Biochemist: The target is a thiol-disulfide isomerase/thioredoxin from Paenibacillus.

Target sequence: MNRIDNQQQFQDEIAQDKYTIMKFDATWCPDCKNLDRFIGDIVSEHKDKSFFAVDSEQFDTLAEKYDVRGIPSLLVFRNGQKLDHLHSKFAKTPTQIREYLNKLAVSSAGK

Starting binder sequence: DEVDEEDFRIFDRFIREFNEEGGGDFEDFFERLRRRLGGRISEDIIEEFRDEDEFITRRRFIRFLRRNGIIDLLREALQ

All structures and outcomes here are computed predictions, not laboratory measurements.

In the first trial, does F11I+R50N enhance the binder's hold on the target?

Structural biologist: No, it is predicted to reduce binding. In the parent, the best design so far, F11 rests against target W28, while R50 sits near the like-charged target K92. The variant has no reliable pose. Losing the aromatic ring may outweigh any relief of repulsion, but the swaps cannot be separated.

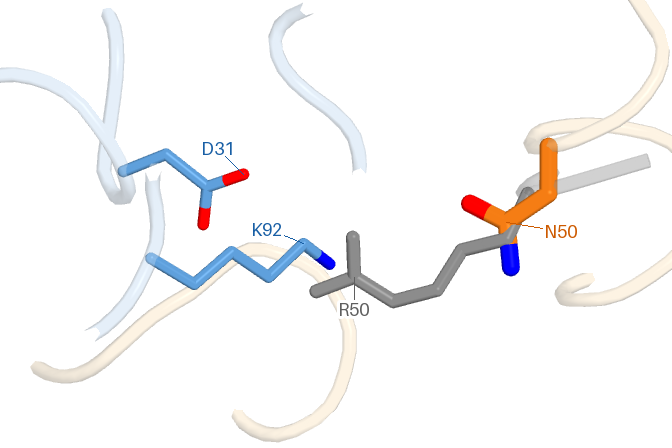
R50N with target D31 and K92, showing the old side chain in gray, the new in orange and target residues in blue. Here and below, any dashes link polar atoms that lie close in one sampled model; some don't hold up in repeat predictions, and the text doesn't count them.

Biochemist: Is E54L an upgrade?

Structural biologist: No, more of a predicted sidegrade. Glutamate and leucine at this binder loop position both only graze target R69, so little changes.

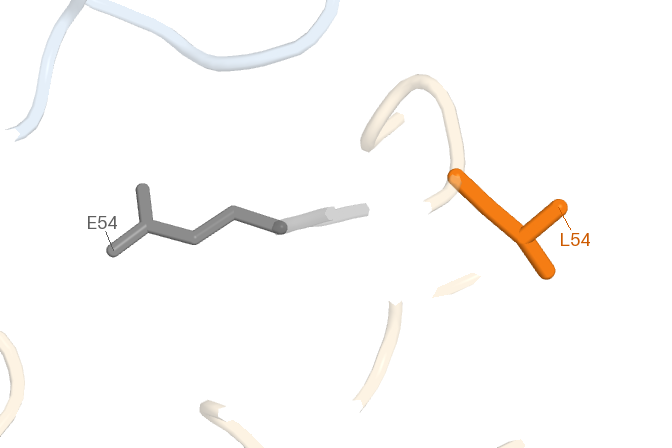
E54L, with the old binder overlaid on the new pose and no target residue close enough to draw.

Biochemist: Up, down or flat: how does I15M+R58Y affect binding?

Structural biologist: Flat, as modelled. In binder helix 1, I15 lies against target P30, whereas methionine only brushes P30 and W28. Binder F11 also loses its W28 contact. In helix 4, tyrosine preserves arginine's packing against target W28 and its backbone hydrogen bond to target E57, suggesting that another large side chain can serve there.

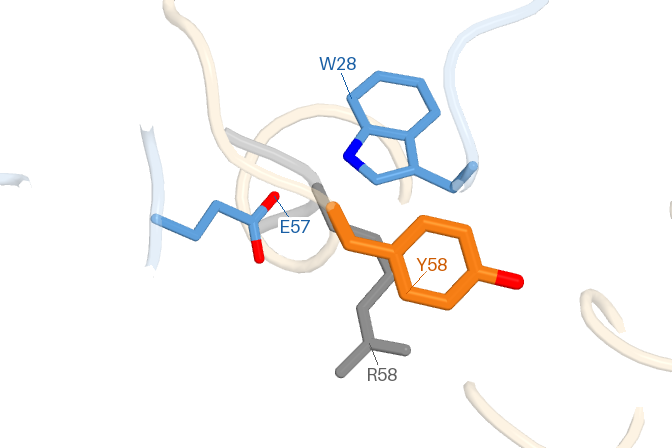
R58Y with target W28 and E57.

Biochemist: If F26Q goes into the binder, is the complex more or less stable?

Structural biologist: Less stable, by prediction. F26, in helix 2, covers target W28, C29, P30 and D31. Glutamine keeps the backbone hydrogen bond to D31 but gives up all that packing. This largely nonpolar patch probably suits a broad hydrophobic ring better than a flexible amide.

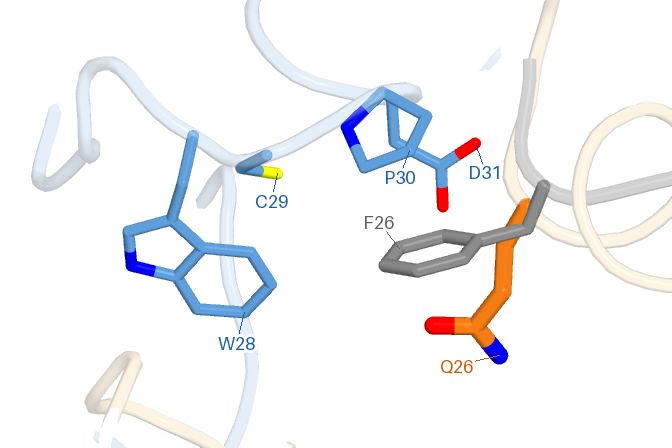
F26Q with target W28, C29, P30 and D31.

Biochemist: Suppose I introduce F11M+G24P. What happens to binding?

Structural biologist: Predicted binding decreases. Methionine loses F11's hold on target W28, and proline, like glycine, only skims the target from its loop. Binder I15 picks up W28 and D53 bonds to target S88, but binder F29 leaves target P30 and binder E27 approaches the like-charged target D31. Both trials replacing F11 fare worse, hinting that its ring matters, though neither isolates it.

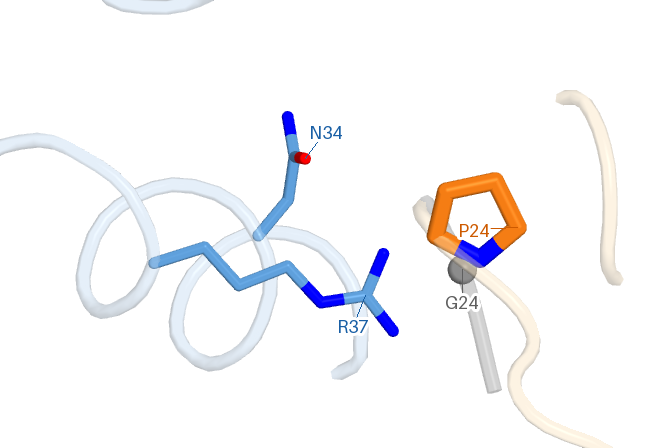
G24P with target N34 and R37.

Biochemist: In what direction, if any, does D25N+T57V move binding?

Structural biologist: No direction; it is expected to stay put. Asparagine removes a negative charge near target D31 and settles against target N34. Valine leans on target E57 just as threonine does. Easing that repulsion brings no evident gain in this pairing.

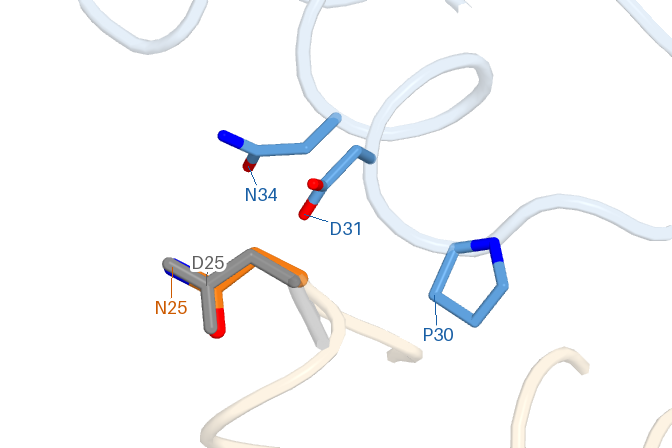
D25N with target P30, D31 and N34.

Biochemist: Does E54H+R58T enhance binding?

Structural biologist: No, it reduces predicted binding. The parent's E54 hardly reaches target R69, but R58 lies against target W28 and bonds through its backbone to target E57. The variant cannot be placed reliably. Since tyrosine is tolerated at 58, threonine may be too short to cover W28, although histidine could also contribute.

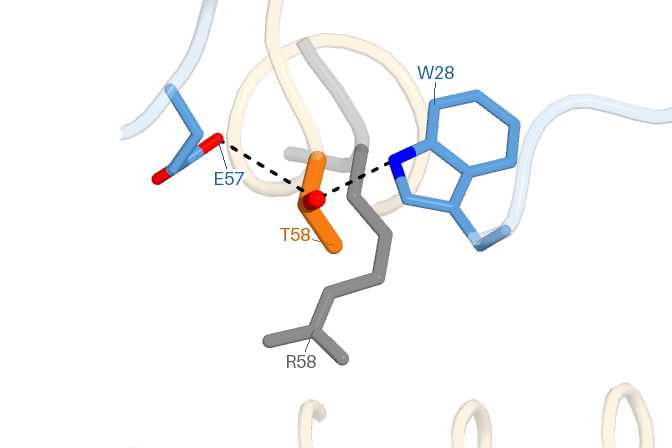
R58T with target W28 and E57.

Biochemist: Is E54Y an upgrade?

Structural biologist: No, a sidegrade in the predictions. Glutamate has only glancing contact with target R69, and tyrosine merely skims R69 and G70, so the ring finds little to rest on.

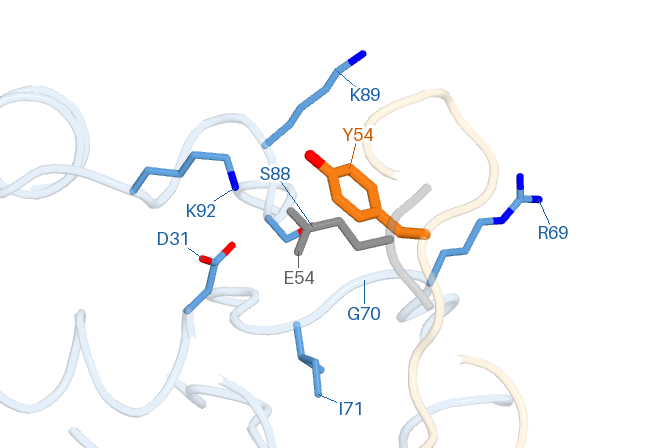
E54Y with target residues including R69, G70 and S88.

Biochemist: Up, down or flat for D53W+I56N?

Structural biologist: Flat, computationally. Tryptophan loses D53's packing against target R69. In the same binder loop, asparagine gives up isoleucine's contacts with target G70 and I71 but adds hydrogen bonds to the backbone of target V68 and R69. Polar gains may offset lost packing.

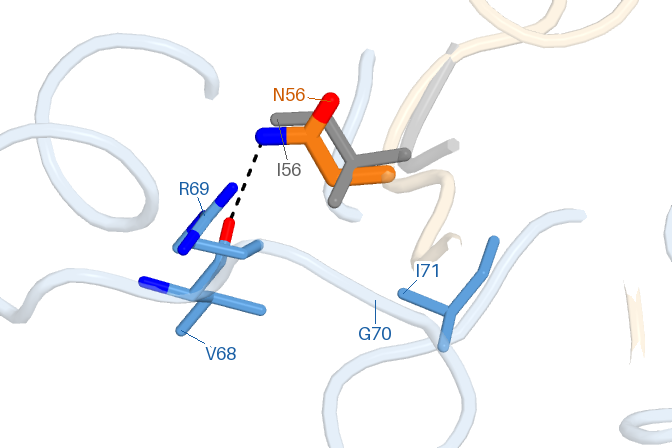
I56N with target V68, R69, G70 and I71.

Biochemist: With G24S+R50V, is the complex more or less stable?

Structural biologist: About equally stable, as modelled. Serine, like glycine, only brushes target P30, D31 and N34. Valine, in helix 3, removes the positive charge near target K92 but scarcely reaches target K89, and binder F29 slips off P30. Neither new side chain gains a firm contact.

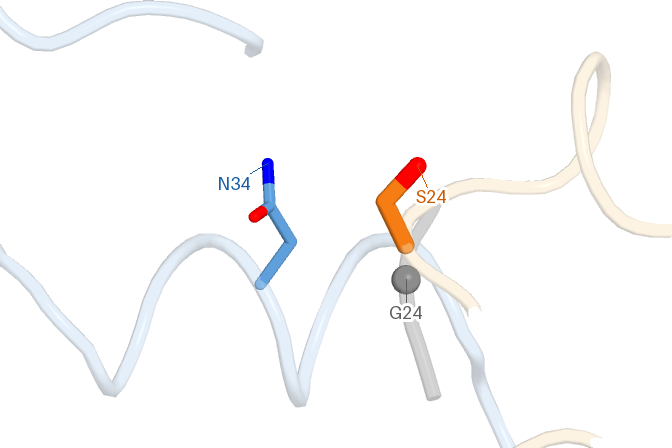
G24S with target N34.

Biochemist: What happens to binding if I introduce G24M+F55R?

Structural biologist: Predicted binding stays put. Both loop positions start with only faint contacts. M24 gains a backbone hydrogen bond to target R37, while R55 bonds to the backbone of target S56 and lies against target A63 and R69. However, neighboring binder I56 trades contacts, losing its own bond to S56, and F29 leaves target P30. The changes may cancel.

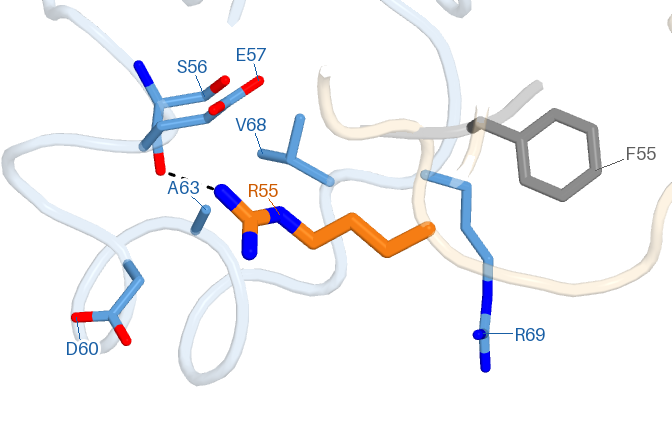
F55R with target S56, A63, R69 and their neighbors, the old binder overlaid on the new pose.

Biochemist: Which way, if any, does D53N move binding?

Structural biologist: Neither way, by prediction. Aspartate's packing against target R69 fades to a light touch with asparagine, suggesting that this contact is dispensable. The starting design remains the parent.

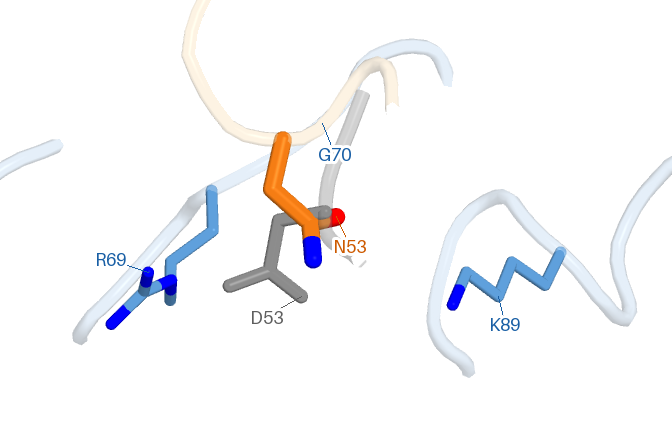
D53N with target R69, G70 and K89.

Biochemist: Does G24K+D53Q enhance binding?

Structural biologist: Yes, it is predicted to enhance binding, and it becomes the parent. Where glycine makes little contact, lysine rests against target N34, and the backbones of binder G23 and K24 both bond to target R37. Glutamine loosens position 53's contact with target R69, but binder F55 gains a backbone-to-backbone bond with that residue. Better seating of both loops may outweigh F29's departure from target P30, though neither swap alone can take the credit.

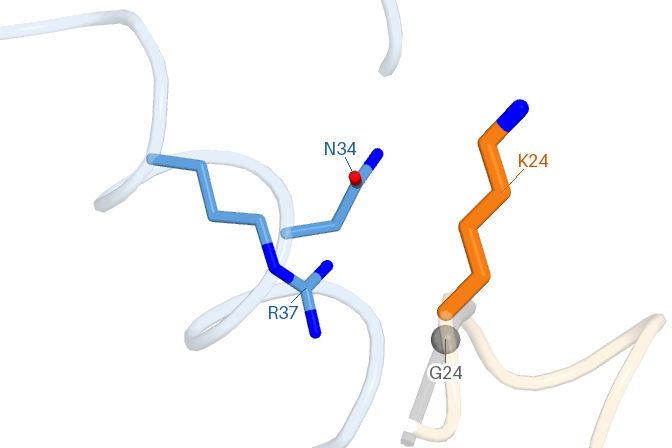
G24K with target N34 and R37.

Biochemist: Is I56R an upgrade?

Structural biologist: Yes, a predicted upgrade, and the new parent. Isoleucine sits against target V68, R69 and G70. Arginine keeps the backbone bond to target S56, lies along target A63 and V68, and forms a salt bridge with target D60. It also adds hydrogen bonds with the backbone of V68 and R69, while binder E54 settles against R69. Arginine probably fits because its long stem supplies packing and its charged tip reaches an acidic partner.

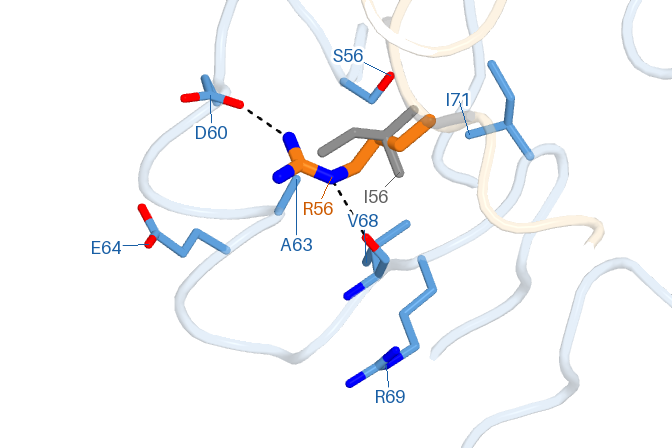
I56R with target residues including S56, D60, A63, V68 and R69.

Biochemist: Up, down or flat: what does D25T+R56V do?

Structural biologist: Down, and steeply, in the predictions. Of arginine's contacts, valine retains only the backbone bond to target S56. Threonine removes the like charge near target D31, but binder G23 and K24 lose their bonds to target R37, and K24's positive charge now sits close to that arginine. Both loops suffer, so either swap may be costly.

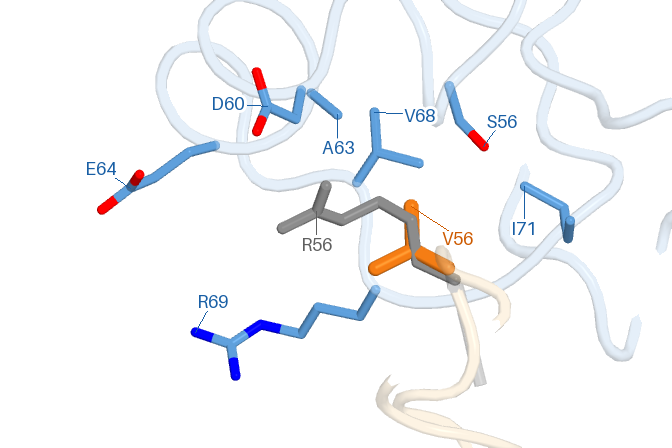
R56V with target residues including S56, D60 and V68.

Biochemist: If F18S+R56N goes in, is the complex more or less stable?

Structural biologist: Far less stable, as computed. Serine, in helix 1, loses F18's packing against target P30. Asparagine preserves the hydrogen bonds with target S56, V68 and R69, but loses the salt bridge to target D60 and the packing against A63 and V68. Those hydrogen bonds apparently cannot cover the combined losses.

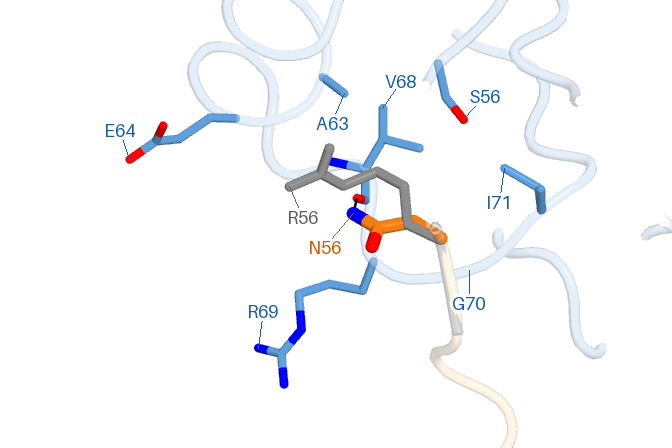
R56N with target residues including S56, V68 and R69.

Biochemist: Say I introduce Q53D. What happens to binding?

Structural biologist: It is expected to stay put, and the parent keeps Q53. Glutamine only skims the surface, while the restored aspartate bonds to target S88 and, backbone to backbone, to target G70. The contacts do not explain why this brings no gain. The result does suggest that G24K matters more than D53Q in their shared trial.

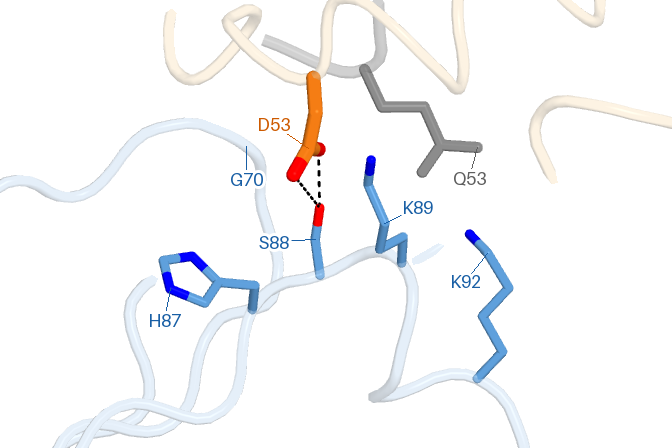
Q53D with target G70, H87, S88, K89 and K92.

Biochemist: In what direction, if any, does D25T+E54Y move binding?

Structural biologist: Sharply downward, by prediction. In this parent, E54 forms a salt bridge with target R69. Tyrosine exchanges it for packing against target G70, S88 and K92 and a backbone bond with G70. Threonine barely meets target P30 and D31, and binder G23 and K24 again lose their bonds to target R37. That recurrence suggests D25T unsettles its loop. E54Y may hurt too, since its neutral trial involves a parent without that salt bridge.

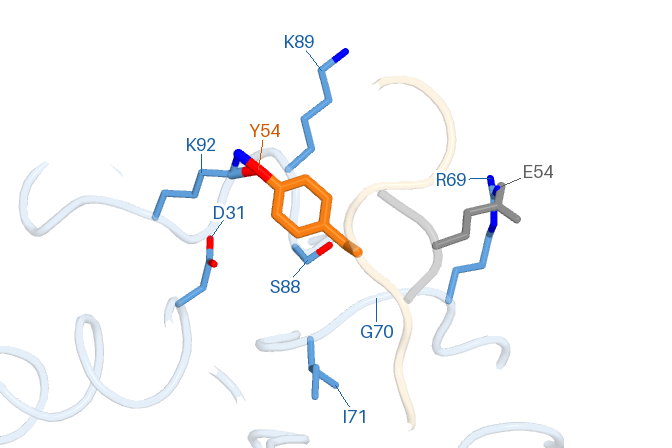
E54Y with target residues including R69, G70, S88 and K92.

Biochemist: Does L37F+R60Q enhance binding?

Structural biologist: Yes, it enhances predicted binding, and both swaps carry forward. Binder positions 37, in helix 2, and 60, in helix 4, make no lasting target contact before or after. Elsewhere, binder F55 gains a backbone bond with target I71, and R58 forms a salt bridge with target E57 as binder T57 leaves it. The effect is presumably indirect, and the contacts do not reveal its cause.

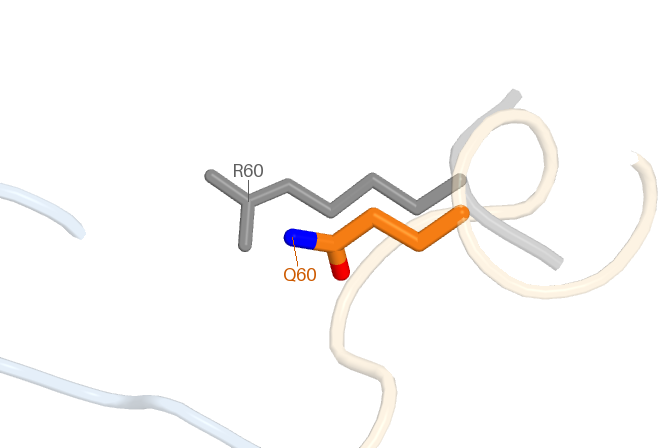
R60Q, with no target residue close enough to draw.

Biochemist: Which design is best overall?

Structural biologist: The one carrying G24K+L37F+D53Q+I56R+R60Q. It is predicted to bind far better than the start, with a confidently modelled interface.

Its sequence: DEVDEEDFRIFDRFIREFNEEGGKDFEDFFERLRRRFGGRISEDIIEEFRDEQEFRTRRQFIRFLRRNGIIDLLREALQ

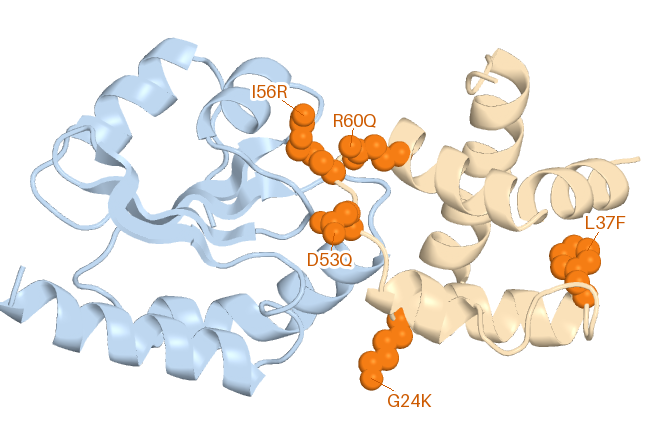
The whole final complex, with the target in pale blue, the binder in pale orange and side chains that differ from the start as orange spheres.

Biochemist: What does this target want from a binder?

Structural biologist: The predictions favor hydrophobic cover over target W28 and P30, supplied by binder F11, I15, F18, F26 and F61, with the clearest evidence for the ring at 26. Binder position 58 seems to need a large side chain against W28, and arginine there can also pair with target E57.

Around that patch, they favor polar anchors. Arginine at binder 56 reaches target D60 while packing against A63 and V68. Lysine at binder 24 rests on target N34, with its loop's backbone bonded to target R37. Glutamate at binder 54 suits the surface around target R69 and S88, and the backbone of F55 pairs with target I71. Binder position 53 is permissive, and F37 with Q60 appears to help without touching the target.

The predictions argue against removing the binder's interface phenylalanines, shortening R56, or placing threonine at 25 or 58, though most of those warnings rest on paired swaps. They also give no sign that simply removing a like charge at binder 25 or 50 improves predicted binding.